Interviewer: The target is a translation initiation inhibitor from Actinomycetes, possibly just one domain of it.

Target sequence: MITYQDAPLPKFGNYSTLGFGGPGEIVVVAGQMGANADGEFPTSDGAEQVKATYDNIGIALAAAGLGFEHVVGFRTLLVGREMIPEFMKGRLDKFAEIYPSGVYPPNTIMIISGLVEEAARVEIEALAVRPAAS

Starting minibinder sequence: MSAFDFLDALFEFRAEGRITRNAFVDNALEFKYNFVDYVENEDLKEEFKALMADAARKRLKGEFDDPEIFEEFLEEFEELYERIKN

Co-folded model of the target and the binder:
Amino acid sequence: MITYQDAPLPKFGNYSTLGFGGPGEIVVVAGQMGANADGEFPTSDGAEQVKATYDNIGIALAAAGLGFEHVVGFRTLLVGREMIPEFMKGRLDKFAEIYPSGVYPPNTIMIISGLVEEAARVEIEALAVRPAAS
Amino acid sequence: MSAFDFLDALFEFRAEGRITRNAFVDNALEFKYNFVDYVENEDLKEEFKALMADAARKRLKGEFDDPEIFEEFLEEFEELYERIKN
Repeated sequence: MITYQDAPLPKFGNYSTLGFGGPGEIVVVAGQMGANADGEFPTSDGAEQVKATYDNIGIALAAAGLGFEHVVGFRTLLVGREMIPEFMKGRLDKFAEIYPSGVYPPNTIMIISGLVEEAARVEIEALAVRPAAS
Repeated sequence: MSAFDFLDALFEFRAEGRITRNAFVDNALEFKYNFVDYVENEDLKEEFKALMADAARKRLKGEFDDPEIFEEFLEEFEELYERIKN
């Protein structure tokens, strides 16, 4: 079972300090972007790209028989600082559905100059654990 | 204006019961960390910093589990936000 815990450290964002998963398999979800099934970016709206990115992570997790409850942490790459409030908005929308307790997994956010896909404004990697069979 | 769009959404989610009290506070603290320097009025900025510092202490101590304490914070924050926008 995946659980989250805070440590007595300053936080500079909305996340848990620690994520615990195991025993089980480590599952890394390669960074997802807000592309549709055809590989296109139908919107330049940052919050919409964030939601699509989480939706794509959900698809990847489902292929392994997992869900967002199996995620121990995220790594988030944002193109430019102007993407920060759009990320916060998209995450607010999506996390109300996938983390209704209001307790979010660990996350690292990096502000970068660009992604390999020029239309992409966000990329998110997830680390998950598939619990050992019980 | 994306920063203020986020805050508008945050208040709306709380009013609709779509976000917990503690998650609302955590999102408000994250907004302060990222955007406090966008508040141009120095007196309002200091008031905002003071409100959020107090909220951070209360959050750490679990005081927002008390609905009255949370509602007082919510009212103060919403009132301050309206002044910051204008």

Designer: Every structure and binding effect we discuss is computed, and nothing has been measured.

Interviewer: The first mutant is p.Ala3Asp + p.Asp26Tyr. The binder's Ala3 grazes target Pro85, and its Asp26 rests against target Asn14. What happens?

Designer: The modelled interaction gets weaker, so the starting design remains the parent. Asp3 still only grazes Pro85, while Tyr26 keeps Asn14 and reaches target Lys11. Other binder residues gain contacts, but its Phe35 leaves target Ile84 and Pro85. Losing a negative charge near Lys11 may hurt, though neither substitution can be singled out.

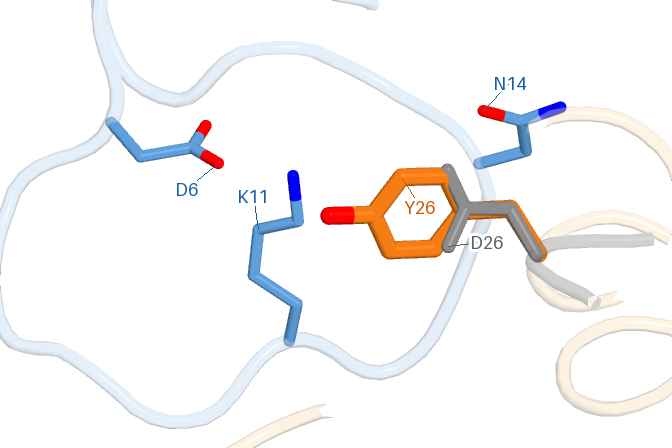
The p.Asp26Tyr substitution near target Asp6, Lys11 and Asn14, with the old side chain gray, the new one orange and target residues blue. In every panel, a dashed line is a polar contact in that particular model; a bond that most other predictions lack is treated as absent in the text.

Interviewer: What about p.Glu30Arg? On binder helix 2, Glu30 lies against target Gly13 and Met88 and forms a salt bridge with Arg91.

Designer: That is predicted to diminish binding sharply. No reliable bound arrangement emerges, so I can't describe new contacts. Reversing the charge probably replaces attraction to Arg91 with repulsion.

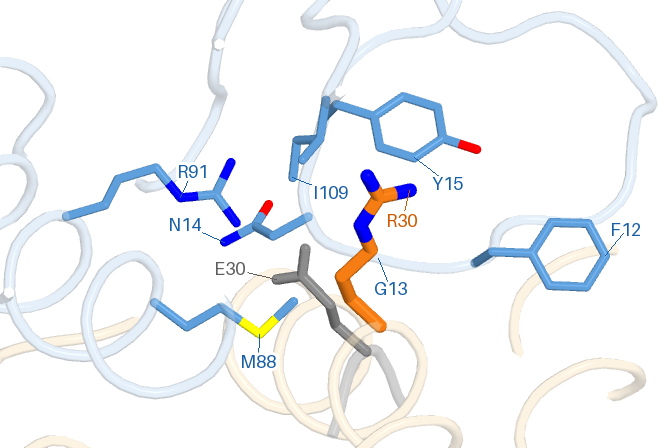
The p.Glu30Arg substitution, with target residues including Gly13, Met88 and Arg91.

Interviewer: And p.Ala3Gly, on helix 1, where the alanine just brushes target Pro85?

Designer: Predicted binding is essentially unchanged, and the parent stays. Glycine brushes Pro85 too, so the alanine's methyl group seems to contribute little.

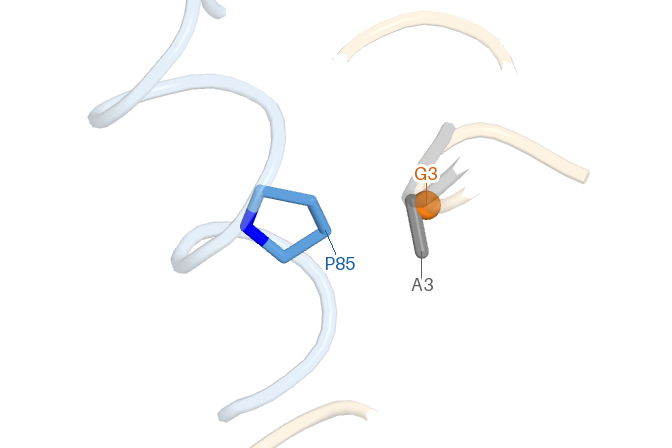
The p.Ala3Gly substitution beside target Pro85.

Interviewer: In p.Phe35Ser, a helix 2 ring that leans on target Ile84 and Pro85 becomes a small polar group. How does that fare?

Designer: The modelled interaction holds about steady, and we keep the parent. Ser35 only skims Ile84, Pro85 and Met88. Binder Ser2 leaves Pro85, but Ala3 and Tyr38 settle against it, and binder Phe31 meets Met88. Those neighbours may compensate for the missing ring.

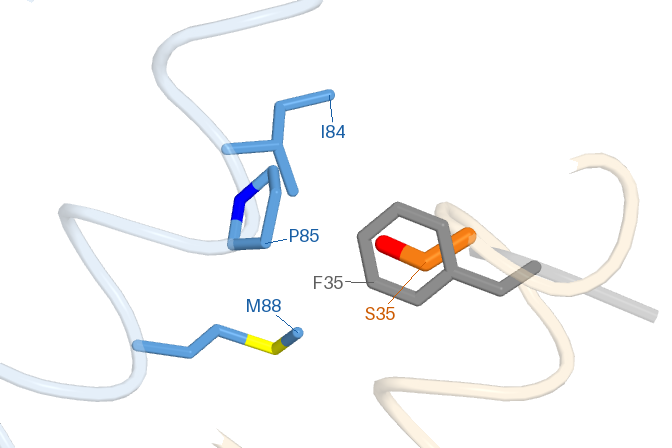
The p.Phe35Ser substitution near target Ile84, Pro85 and Met88.

Interviewer: Then comes p.Asn27Asp, also on helix 2. The asparagine sits loosely among target Asn14, Met88, Arg91, Leu92 and Tyr104.

Designer: Here the modelled interaction gets stronger, and this mutant becomes the parent. Asp27 forms a salt bridge with Arg91, and it rests against Asn14 and hydrogen-bonds to it. The backbone of binder Ala23 also bonds to Asn14, and binder Phe31 meets Met88, although Phe35 loses its contacts. Aspartate is nearly the same shape as asparagine, so the likely benefit is a negative charge beside Arg91 with no added bulk.

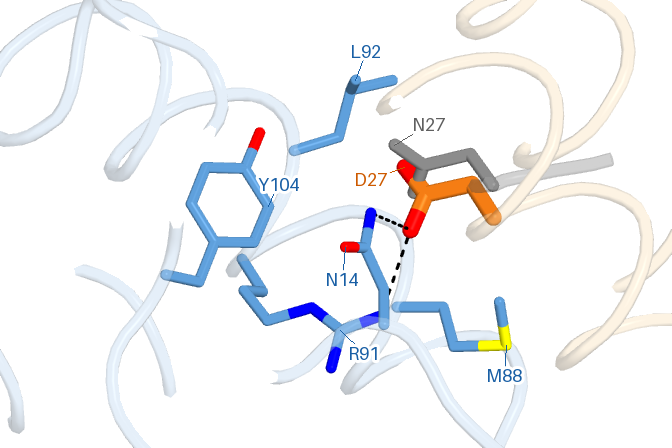
The p.Asn27Asp substitution among target Asn14, Met88, Arg91, Leu92 and Tyr104.

Interviewer: On that parent, consider p.Ala9Val + p.Glu30Arg. Binder Ala9 lightly touches target Lys89 and Leu92. Glu30 has its earlier contacts, plus a hydrogen bond to the target's Asn14 backbone.

Designer: Predicted binding falls steeply, and the complex has no dependable pose. Arg30 did that alone, so it is the likely cause, even with Asp27 present. We learn little about the valine.

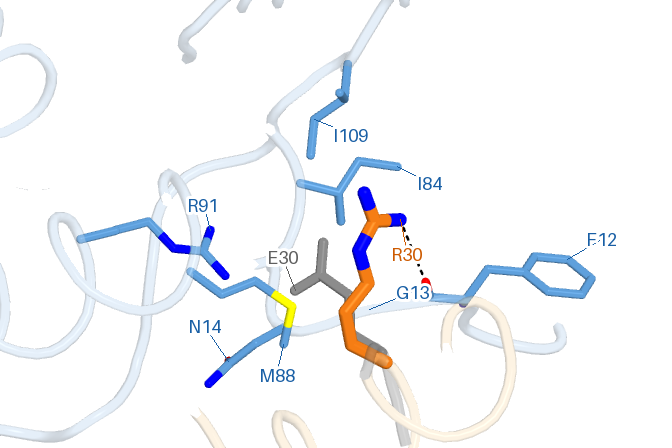
The p.Glu30Arg substitution in this double mutant, with target residues including Asn14, Met88 and Arg91.

Interviewer: What does p.Asn34Gln do? That helix 2 asparagine sits against target Ile84.

Designer: It makes no real difference to predicted binding and isn't kept. Glutamine touches the same Ile84, so lengthening the amide apparently offers nothing new.

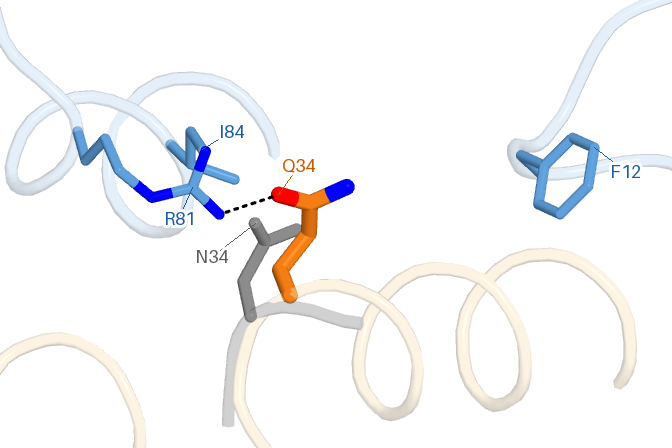
The p.Asn34Gln substitution near target Phe12, Arg81 and Ile84.

Interviewer: Over on helix 3 there is p.Arg59Leu. The arginine lies close to another positive charge, target Lys11.

Designer: The modelled interaction comes out about level, so Arg59 stays. Leucine removes the like-charge pairing but finds no lasting partner, and other contacts reshuffle. Perhaps the repulsion is mild, since long, flexible side chains can turn away from each other.

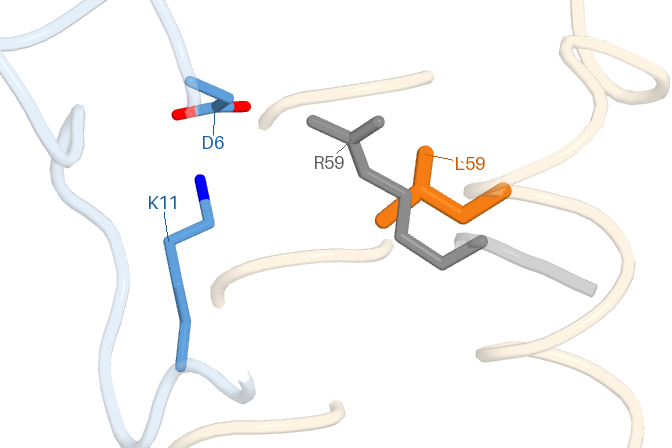
The p.Arg59Leu substitution near target Asp6 and Lys11.

Interviewer: How about p.Asn34Tyr + p.Tyr38Thr? Binder Asn34 touches target Ile84, while Tyr38, further along helix 2, has no consistent contact.

Designer: The pair is predicted to boost binding, and both carry forward in the new parent. Tyr34 covers target Pro85 as well as Ile84, and binder Asp27 now also rests on Met88. Thr38 has no consistent contact either. A flat ring suits that nonpolar patch, which makes Tyr34 a plausible explanation, but no mutant separates the two substitutions.

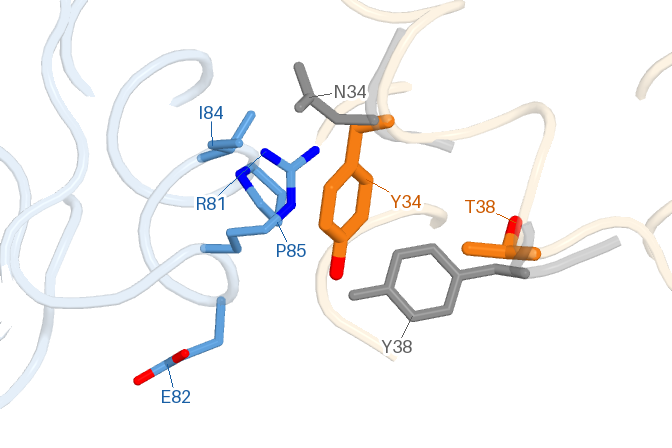
The p.Asn34Tyr + p.Tyr38Thr substitutions, with target Arg81, Glu82, Ile84 and Pro85.

Interviewer: Next is p.Ala3Asn + p.Ala23Asn. Binder Ala3 grazes target Pro85. Ala23, on helix 2, nestles against target Gly102 and bonds to Asn14 through its backbone.

Designer: The modelled interaction gets much weaker, and the pair is dropped. Asn3 still grazes Pro85. Asn23 keeps the backbone bond, touches Asn14 and Tyr104, and hydrogen-bonds to the Gly102 backbone. Among other shifts, binder Ser2 leaves Pro85 and Phe13 leaves target Ala96. A larger residue at 23 might nudge the binder out of place, but the contacts don't clearly explain so large a loss.

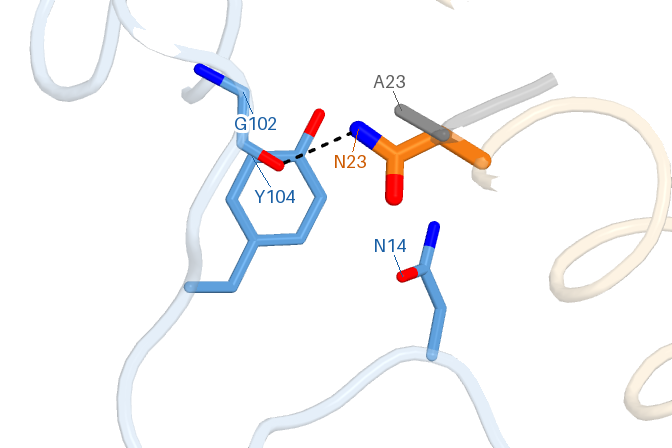
The p.Ala23Asn substitution beside target Asn14, Gly102 and Tyr104.

Interviewer: Take p.Glu30Phe + p.Ile84Ala. Glu30 engages target Gly13, Asn14, Met88 and Arg91. This Ile84 is the binder's own, on helix 4, with no steady hold on the target.

Designer: A large loss of binding is predicted, so the parent stands. Phe30 lies against target Phe12, Gly13, Phe87, Met88 and Ile109, while Ala84 makes no steady contact. The ring finds nonpolar company but cannot supply the salt bridge or hydrogen bond, which probably matter more. Shortening Ile84 could also affect the binder's fold.

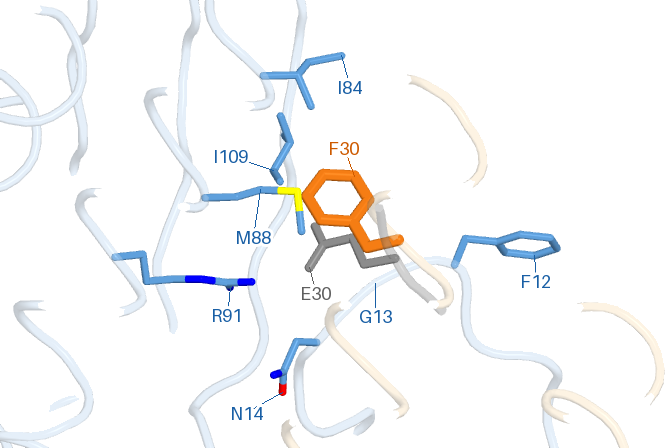
The p.Glu30Phe substitution, with target residues including Phe12, Gly13, Met88, Arg91 and Ile109.

Interviewer: And p.Asp27Asn + p.Phe31Leu? Binder Asp27 engages target Asn14, Met88 and Arg91, and Phe31, a turn along the helix, covers Pro85 and Met88.

Designer: Together they are predicted to diminish binding greatly, and neither is kept. Asn27 still touches Asn14 but loses the hydrogen bond, the salt bridge and Met88. Leu31 retains only Met88, and binder Ala23 loses its hold on Asn14 and Gly102. That fits the earlier gain from aspartate, though the smaller residue at 31 may add to the damage.

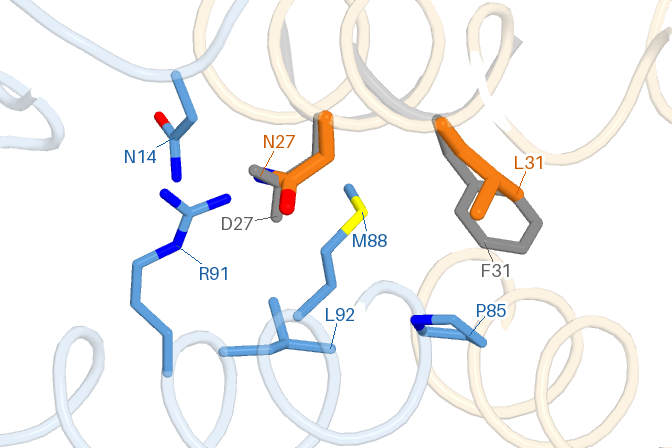
The p.Asp27Asn + p.Phe31Leu substitutions, with target Asn14, Pro85, Met88, Arg91 and Leu92.

Interviewer: What follows from p.Tyr34Trp, given that the tyrosine lies across target Ile84 and Pro85?

Designer: The modelled interaction gets weaker, so tyrosine stays. Trp34 keeps both contacts, reaches target Arg81 and hydrogen-bonds to its backbone. Those contacts don't account for the decline, though the bulkier ring may fit less comfortably.

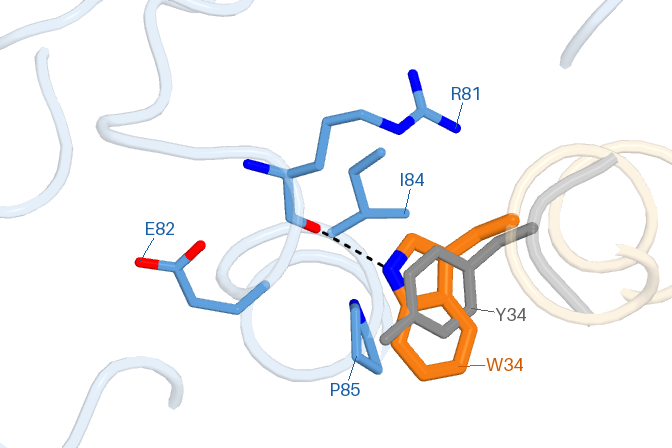
The p.Tyr34Trp substitution near target Arg81, Glu82, Ile84 and Pro85.

Interviewer: Now p.Glu30Tyr. The glutamate touches target Gly13 and Met88, bonds to the Asn14 backbone and pairs with Arg91.

Designer: Predicted binding declines, and Glu30 is retained. Tyr30 lies along the target loop from Lys11 to Asn14, without the Met88 contact, the hydrogen bond or the salt bridge. Arginine, phenylalanine and tyrosine all lack the negative charge, which suggests that this site wants an acid.

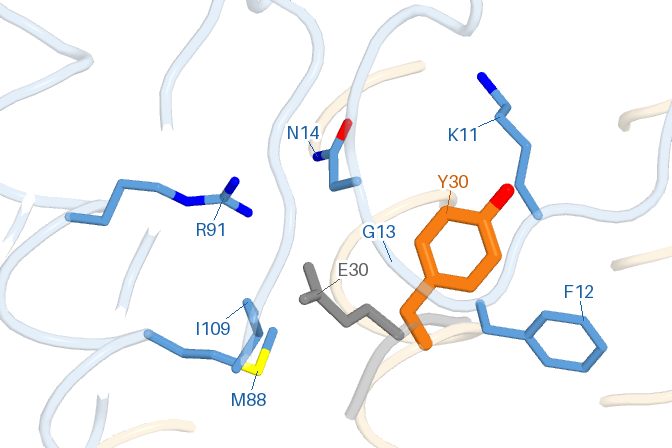
The p.Glu30Tyr substitution, with target residues including Lys11, Phe12, Gly13, Asn14 and Arg91.

Interviewer: Back on helix 1, what about p.Ala9Phe? In this parent, the alanine only brushes target Leu92.

Designer: It is predicted to diminish binding severely, and the parent is unchanged. Phe9 presses on target Lys89, Leu92 and Asp93. Binder Arg18 gains a salt bridge with Asp93, while Phe13 loses target Ala96. My inference is that the ring crowds a narrow gap and sits poorly between charged residues.

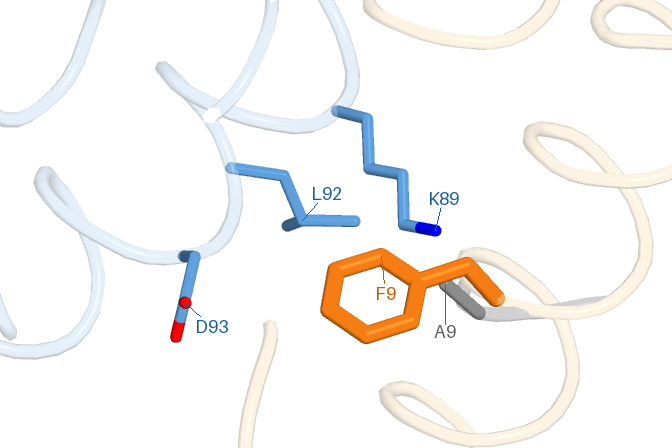
The p.Ala9Phe substitution beside target Lys89, Leu92 and Asp93.

Interviewer: Consider p.Ile19Met + p.Tyr34Val. Ile19, in a binder loop, skims target Leu92 and Tyr104, and Tyr34 covers target Ile84 and Pro85.

Designer: The modelled interaction gets far weaker, so neither carries forward. Met19 settles on Leu92, and Val34 still touches Ile84 and Pro85. Some contacts appear elsewhere, but binder Phe13 loses Asp93, Asp27 loses Met88 and Phe31 loses Pro85. Valine covers less surface and is less suited to a helix, which may matter, but methionine could share the responsibility.

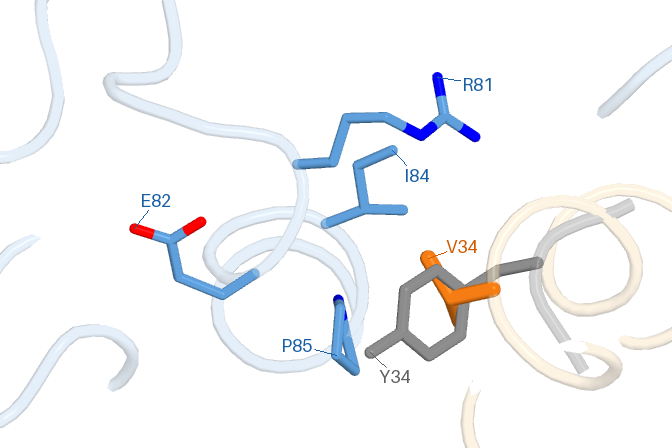
The p.Tyr34Val substitution near target Arg81, Glu82, Ile84 and Pro85.

Interviewer: And p.Phe13His? That helix 1 ring rests on target Leu92, Asp93 and Ala96.

Designer: Predicted binding barely moves, and the parent stays. His13 keeps Leu92 and Asp93 and hydrogen-bonds to the latter, but gives up Ala96. Binder Ala9 and Leu10 settle against target Lys89 and Leu92, respectively. The polar gain may roughly offset the lost nonpolar contact.

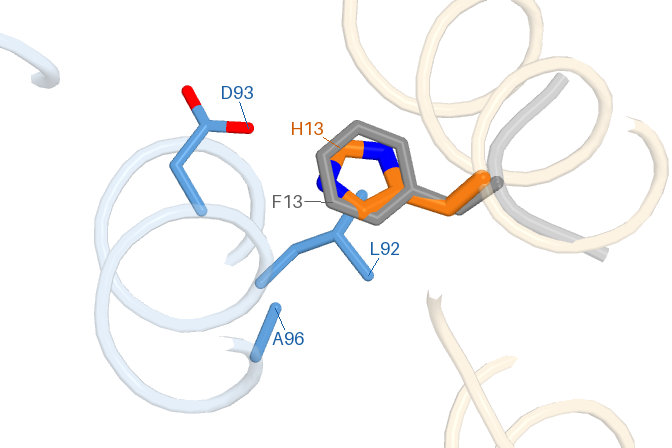
The p.Phe13His substitution beside target Leu92, Asp93 and Ala96.

Interviewer: Which design comes out best overall?

Designer: The one carrying p.Asn27Asp + p.Asn34Tyr + p.Tyr38Thr. It is predicted to bind far more strongly than the starting design, with a confidently modelled interface.

Final sequence: MSAFDFLDALFEFRAEGRITRNAFVDDALEFKYYFVDTVENEDLKEEFKALMADAARKRLKGEFDDPEIFEEFLEEFEELYERIKN

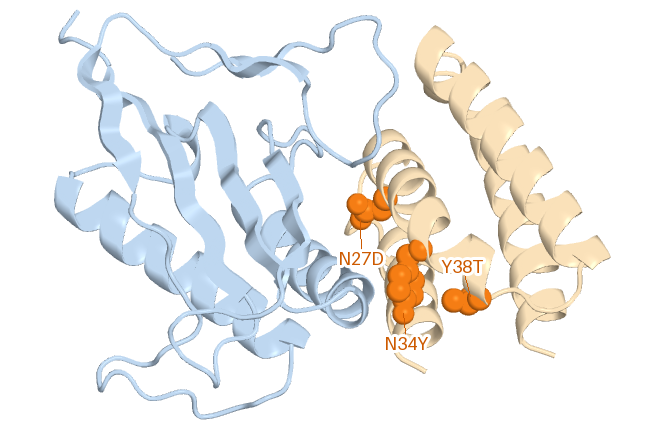
The whole final complex, with the target pale blue, the binder pale orange and side chains that differ from the start as orange spheres.

Interviewer: So what does this target want from a binder?

Designer: Above all, the predictions favor acids at binder positions 27 and 30, both pairing with target Arg91 and hydrogen-bonding to Asn14. Around them they favor nonpolar coverage: Phe31 on target Pro85 and Met88, and Tyr34, which arrived with Thr38, on target Ile84 and Pro85. On helix 1, Phe6 lies on target Met88, Lys89 and Leu92, though it was never varied, and position 13 accepts phenylalanine or histidine. Glycine at 3, serine at 35 and leucine at 59 are tolerated without predicted gain.

The predictions argue against a positive or aromatic residue at 30, losing the charge at 27, a bulky ring at 9 and tryptophan at 34. Less certainly, they favor keeping Ala23 small and Asp26 in place. Several mutants gain contacts yet lose predicted binding, so preserve the charge pairing and the fit before reaching for more surface.